Mutating an antibody Fv against an LprI family protein

The target was a Methylobacterium protein of the LprI lysozyme inhibitor family, or possibly one domain of it: MDDAEVGLAKAQDARQAKLDPNGRRNLDPAQKAWRRFRDLECQLETGYDAEHPDRNGSIMPMLIEECETAMTERRTRDLTDQLACPGGDMSCER

The starting Fv: VH: EVQLQQSGTVLARPGASVKMSCEASGYTAKFNAFHWVKQRPGQGLEWIGAIGTHRGTTSYIQKFKGKAKLTAVTSTTSVYMELSSLTNEDSAVYYCTLQDPHIQKDYWGQGTLVTVSA VL: EIVLTQSPVTLSVTPGDSVSLSCRASRDVGKLLHWFQQTSHESPRLLIKYATELSSGIPSRFSGSGSGTDFTLSINSVETEDFGMYFCQQRKDLPFTFGGGTKLEIK

The two are predicted to dock like this:
Amino acid sequence: MDDAEVGLAKAQDARQAKLDPNGRRNLDPAQKAWRRFRDLECQLETGYDAEHPDRNGSIMPMLIEECETAMTERRTRDLTDQLACPGGDMSCER
Amino acid sequence: EVQLQQSGTVLARPGASVKMSCEASGYTAKFNAFHWVKQRPGQGLEWIGAIGTHRGTTSYIQKFKGKAKLTAVTSTTSVYMELSSLTNEDSAVYYCTLQDPHIQKDYWGQGTLVTVSA
Amino acid sequence: EIVLTQSPVTLSVTPGDSVSLSCRASRDVGKLLHWFQQTSHESPRLLIKYATELSSGIPSRFSGSGSGTDFTLSINSVETEDFGMYFCQQRKDLPFTFGGGTKLEIK
Repeated sequence: MDDAEVGLAKAQDARQAKLDPNGRRNLDPAQKAWRRFRDLECQLETGYDAEHPDRNGSIMPMLIEECETAMTERRTRDLTDQLACPGGDMSCER
Repeated sequence: EVQLQQSGTVLARPGASVKMSCEASGYTAKFNAFHWVKQRPGQGLEWIGAIGTHRGTTSYIQKFKGKAKLTAVTSTTSVYMELSSLTNEDSAVYYCTLQDPHIQKDYWGQGTLVTVSA
Repeated sequence: EIVLTQSPVTLSVTPGDSVSLSCRASRDVGKLLHWFQQTSHESPRLLIKYATELSSGIPSRFSGSGSGTDFTLSINSVETEDFGMYFCQQRKDLPFTFGGGTKLEIK
């Protein structure tokens, strides 16, 4: 998990460095919304029961961490895919 | 209709290792765990351990640490258990199982029979 | 590790009898106690989940009760297909553990 968060932070910094002032203003709210989505999605995908927390058992932290790491790595790729193939830049052939 | 298909019967000698497989079909679990259970003839069920289906995080009961090794290929529905340094005590049926957290249903494989004999 | 103690070890009955099987946990497991049936040489199947909830497809003659450390599986009017082994399992704490089992056999 820590490695995935470090990777995401680096991807966000790299993306921010390439954005104009308007894009920089939009990035932070987009990341906040994505983090809330990640947390909720991982509750859905693991079957986390917020209304009956005593039903989750000690396996649930393991499953949540696997989900959050996977989604964070996916978000990192999403943030960097346009850097590898920026719109209008002639160095990208993909 | 979910099925867990396990690899076939193994005949092995003491001191050898065996690796068995479990594959889920018809199940779209994204973030779950496969569990492994041992049953010796005429005896009860023993939980061995679990492996996460996405990153392969493992948990073992102490008795099987160093005896059993669980592995998975990332993002697959296939998991493996390797038993090492086999003795007669390892002769058993080994089940894999999945627990569906959304409907609280269990899926069990058909079992893999391991027979250890001189 | 949470130890589950099942009693009796063996229960001999005639079809039509009603029976109760006990499972006691060494520590509080809340309602994260599940019951399994194993007949013949088949894989175990889930009968009761969360101590009291009947699993899908399980006949209503099966029921579960209890919470914390003391749990009961009841079978109202045993049928011939019910003979076999019954196991409790706790899923509160890793490592998960099973009870030693109760054999239900025909008298």

Numbering is sequential along each chain. Antibody residues carry the label VH or VL, and all others belong to the target.

The site was largely helical. VH H54, VH R55 and VH T57, in CDR-H2, hydrogen-bonded through their backbone to the acidic E66, while VH F31 rested against E45, E66, C67 and A70. VL surrounded the target's R55 and covered S58 and I59. All structures and binding outcomes here were predicted by computer, and none was measured.

Step 1. Changing T to Y at VH position 57, L to E at VL position 32 and D to S at VL position 93 left predicted binding about level with the starting design, which remained the incumbent. The tyrosine kept the backbone hydrogen bond to E66 but traded threonine's side-chain bond there for one to T69. The glutamate contacted D54 and the G57 backbone instead of target R55, and VL position 93 still only grazed S58.

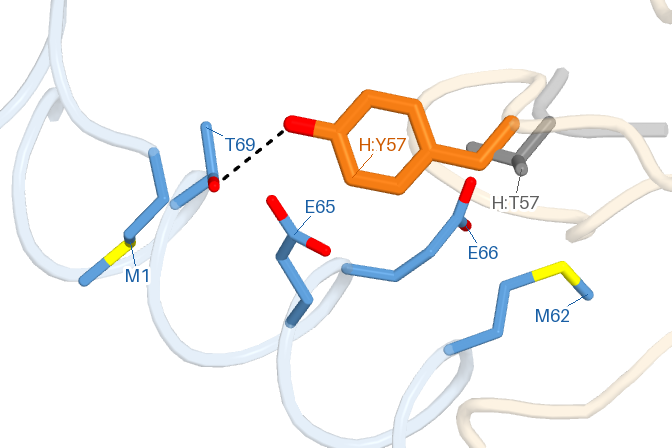
T to Y at VH position 57, with the old side chain gray, the new one orange and target residues including M62, E66 and T69 blue. In every panel, a dashed line is a polar contact in that particular model; some don't hold up in repeat predictions, and the text doesn't count them.

Step 2. N to F at VH position 32, R to L at VH position 55 and Y to M at VL position 50 made no appreciable predicted difference and were dropped. The leucine lost arginine's salt bridge to E73 but kept the backbone bond to E66, and VH H54 picked up a hydrogen bond to E73, perhaps compensating. The other two positions kept their contacts.

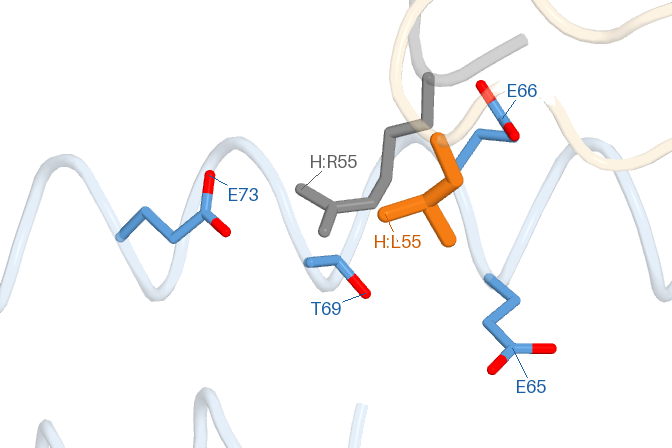
R to L at VH position 55, beside target E65, E66, T69 and E73.

Step 3. In VL, L to Q at position 32, D to E at position 93 and L to A at position 94 brought a large predicted loss. The glutamine added hydrogen bonds to the backbone of target D54 and R55, and the glutamate stayed peripheral. The alanine, however, lost leucine's packing against S58 and I59, a plausible cause that this combination could not isolate.

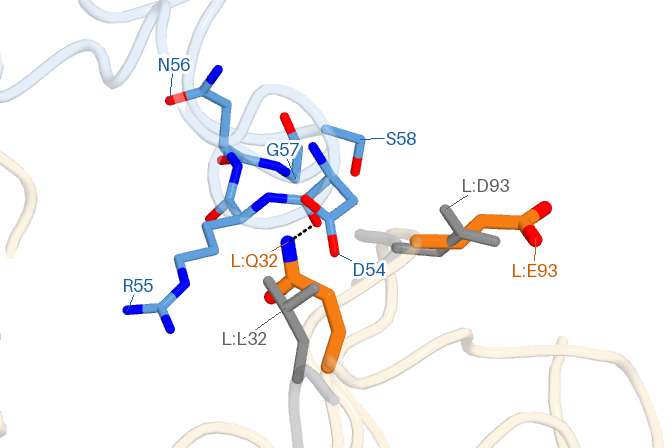
L to Q at VL position 32 and D to E at VL position 93, with target D54 through S58.

Step 4. With Y to W at VL position 50, predicted binding was essentially unchanged, and the incumbent stood. Tyrosine had lain against target R55, whereas tryptophan only brushed it. Elsewhere, VH T57 lost its hydrogen bonds to E66 and VH R55 gained a salt bridge to D2. The larger ring offered no evident advantage.

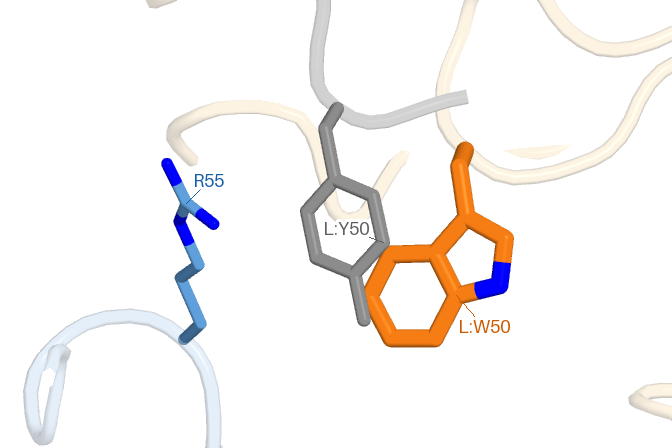
Y to W at VL position 50, next to target R55.

Step 5. A design with L to T at VL position 94 was predicted to bind worse. The backbone hydrogen bond to S58 survived, but the packing against S58 and I59 disappeared, as it had with alanine. This single mutation suggested that the position needed leucine's longer, nonpolar side chain.

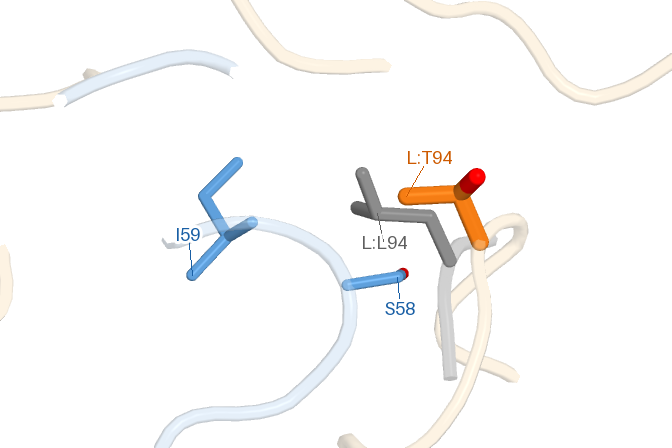
L to T at VL position 94, with target S58 and I59.

Step 6. I to L at VH position 51, H to R at VH position 102 and L to W at VL position 32 produced a steep predicted loss. Previously, VH H102 had touched E45, VL L32 had touched target R55, and VH I51 had made no consistent contact. The mutant could not be placed reliably on the target, so no new contacts were available to explain the result.

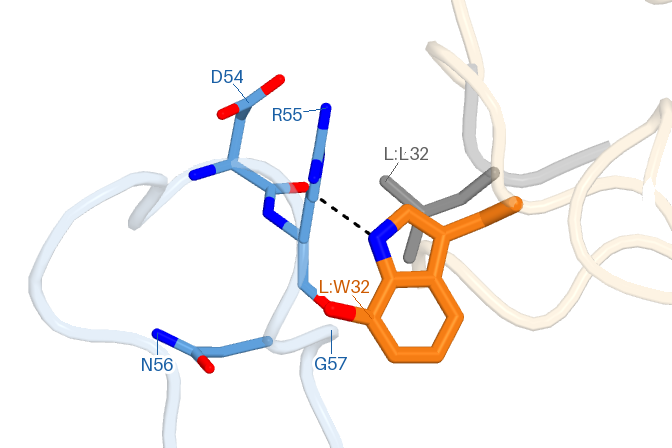
L to W at VL position 32, with target D54, R55, N56 and G57.

Step 7. Together, R to L at VH position 55, T to S at VH position 57 and L to D at VL position 32 gave a predicted gain and became the incumbent. The leucine gave up the E73 salt bridge but still lay against E66 and T69. The serine retained threonine's hydrogen bonds to E66 and now packed against it too, possibly because a smaller side chain fitted more closely. The aspartate left target R55 and only skimmed D54 and G57. Elsewhere, VH H35 reached I59 as VL F96 drew away, and VH H102 bonded to the G47 backbone. No single mutation could be credited.

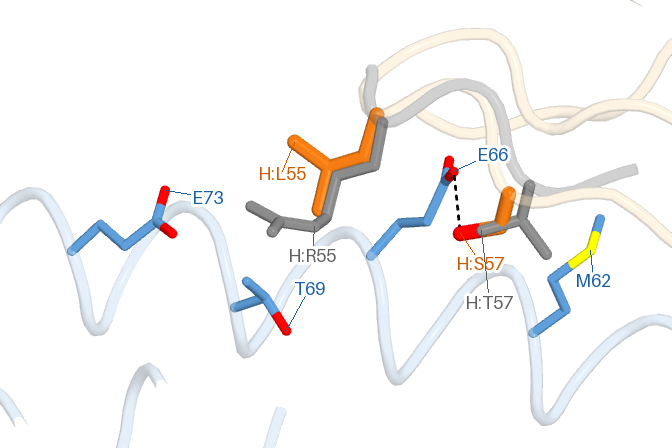
R to L at VH position 55 and T to S at VH position 57, with target M62, E66, T69 and E73.

Step 8. The VL mutations Y to R at position 50, L to T at position 94 and F to I at position 96 led to a predicted loss against the new incumbent. The arginine formed a salt bridge with D54 but, unlike tyrosine, put a positive charge beside target R55. Threonine again forfeited the packing on S58 and I59, which isoleucine, like phenylalanine, hardly reached. Repulsion and lost packing may both have contributed.

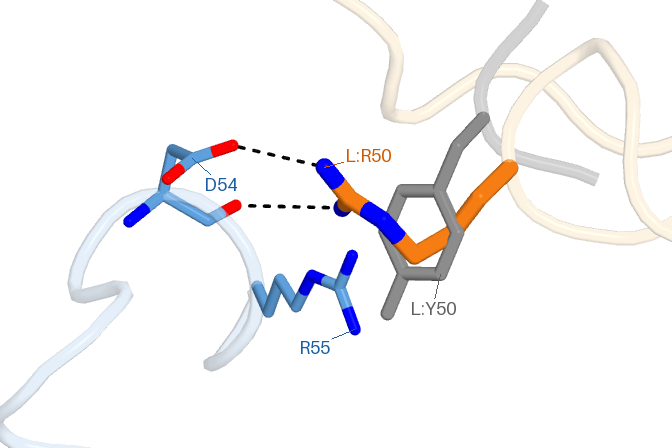
Y to R at VL position 50, near target D54 and R55.

Step 9. S to E at VH position 57 worsened predicted binding. Glutamate kept the M62 contact and the backbone bond to E66, but replaced serine's hydrogen-bonding hydroxyl with a negative charge near E65 and E66. Since bulky tyrosine had been tolerated in step 1, charge seemed a likelier cause than size.

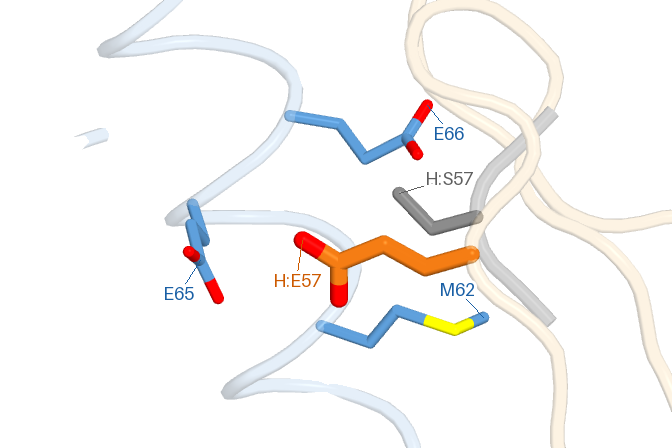
S to E at VH position 57, with target M62, E65 and E66.

Step 10. The VH variant with H to Q at position 54, G to L at position 56 and H to T at position 102 was predicted to bind worse. Both CDR-H2 positions kept their backbone bonds to E66, although glutamine leaned on E66 where histidine had met A70. The threonine lost the hydrogen bond and packing at G47. That may have mattered, as may the loss of glycine's flexibility.

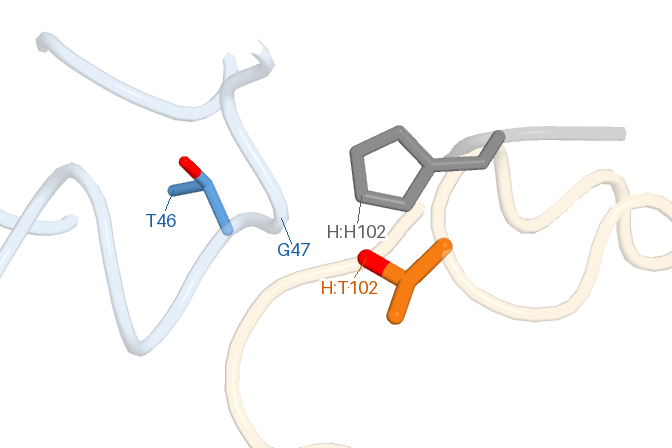
H to T at VH position 102, near target T46 and G47, with the old binder laid onto the new pose.

Step 11. F to E at VL position 96 yielded a predicted gain and was carried forward. The incumbent's phenylalanine had made only glancing contact with S58 and I59, whereas glutamate hydrogen-bonded to S58. A polar partner for that serine apparently outweighed the bonds lost between VL L94 and S58 and between VH H102 and G47.

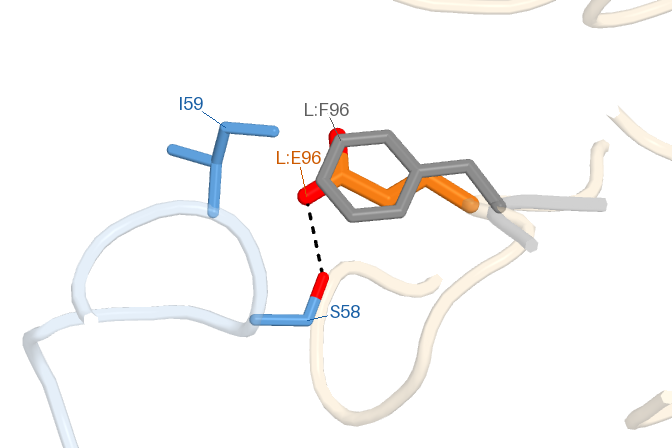
F to E at VL position 96, beside target S58 and I59.

Step 12. After A to N at VH position 33, L to V at VH position 55 and Y to W at VL position 50, the Fv was predicted to bind far worse. The asparagine added L63 to alanine's I59 contact, the valine kept leucine's contacts, and the tryptophan lost tyrosine's bond to the target R55 backbone. A polar amide against hydrophobic residues may have been costly, but the contacts did not clearly explain so large a drop.

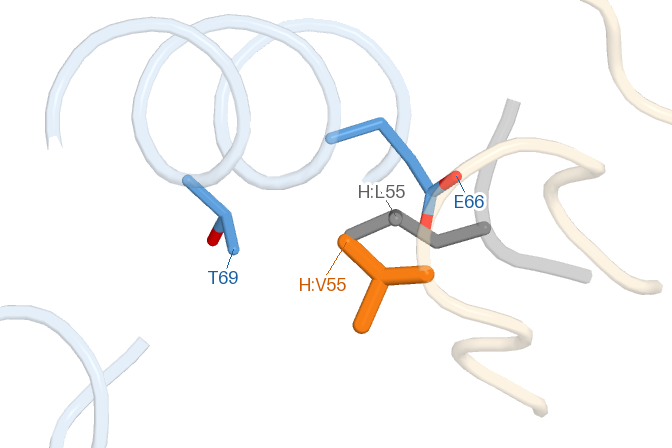
L to V at VH position 55, with target E66 and T69.

Step 13. In VH, N to P at position 32, L to R at position 55 and S to T at position 57 amounted to a predicted loss. The two reversions restored the E73 salt bridge and removed serine's packing on E66, while VH G56 lost its backbone bond to E66. Proline, like asparagine, scarcely met L63, though it could have strained its loop.

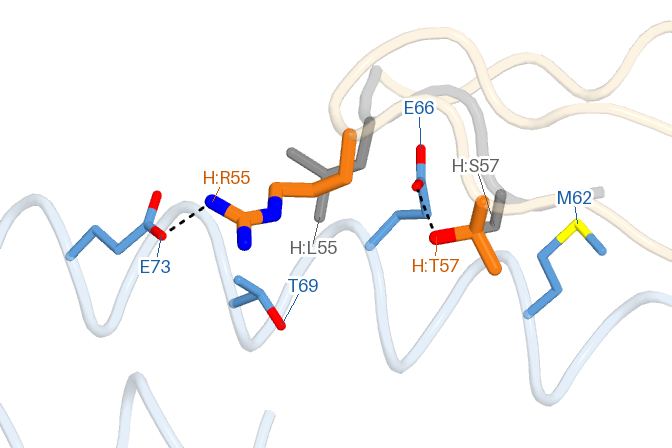
L to R at VH position 55 and S to T at VH position 57, with target M62, E66, T69 and E73.

Step 14. F to M at VH position 31 was predicted to be roughly neutral and was not kept. Methionine preserved the contacts with E45, T46 and C67 but not E66, suggesting that another sizeable hydrophobic side chain could cover this patch.

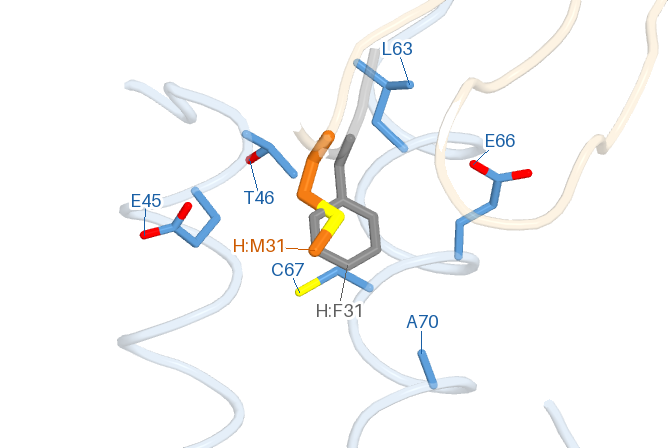
F to M at VH position 31, among target residues including E45, T46, E66 and C67.

Step 15. With H to A at position 54, P to H at position 101 and I to T at position 103, all in VH, the design was predicted to bind better and became the incumbent. The alanine kept the backbone bond to E66 and added packing there. Proline had only grazed T46, but the new histidine settled against M60. Neither residue at VH position 103 made lasting contact. The added packing was a plausible explanation, though no mutation was tested alone.

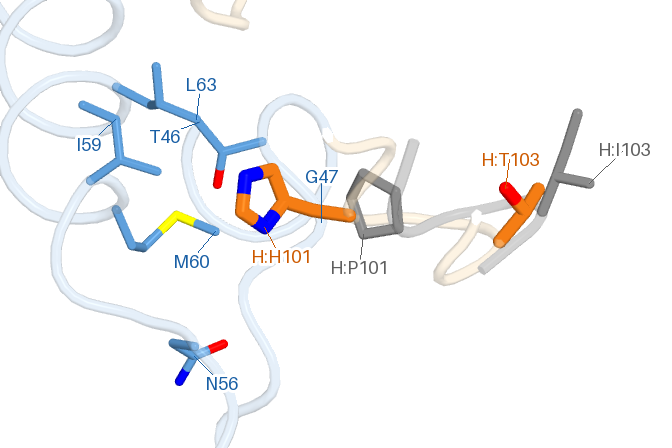
P to H at VH position 101 and I to T at VH position 103, with target residues including T46, G47, I59 and M60.

The best design combined steps 7, 11 and 15 and was predicted to bind far better than the start: VH: EVQLQQSGTVLARPGASVKMSCEASGYTAKFNAFHWVKQRPGQGLEWIGAIGTALGSTSYIQKFKGKAKLTAVTSTTSVYMELSSLTNEDSAVYYCTLQDHHTQKDYWGQGTLVTVSA VL: EIVLTQSPVTLSVTPGDSVSLSCRASRDVGKDLHWFQQTSHESPRLLIKYATELSSGIPSRFSGSGSGTDFTLSINSVETEDFGMYFCQQRKDLPETFGGGTKLEIK

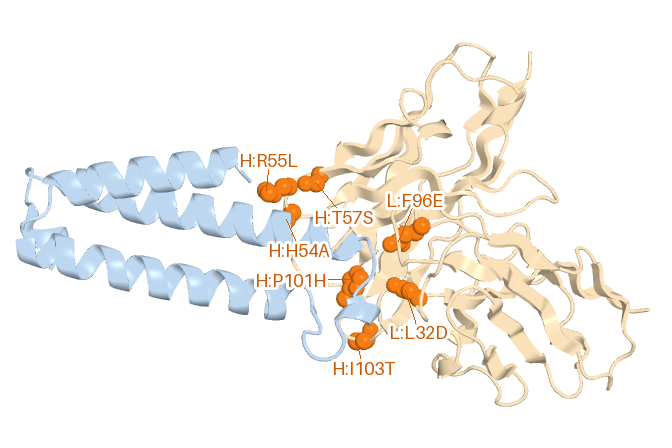
The final complex, with the target pale blue, the Fv pale orange and side chains that differ from the start as orange spheres.

Overall, the predictions favored a binder that held E66 with the backbone of VH positions 54 to 57, best as alanine, leucine, glycine and serine, with no need for a salt bridge to E73. They favored a sizeable hydrophobic residue at VH position 31 and, on evidence from combined mutations only, alanine at VH position 33 against I59 and histidines at VH positions 101 and 102 against M60 and G47.

In VL, the preferred arrangement met S58 with leucine at position 94 and a hydrogen-bonding glutamate at position 96, while VL Y50 and the unmutated VL E53 held target R55. The predictions argued most directly against a negative charge at VH position 57 or a shorter side chain at VL position 94, and more tentatively against a positive charge beside target R55 or a polar group pressed against I59 and L63.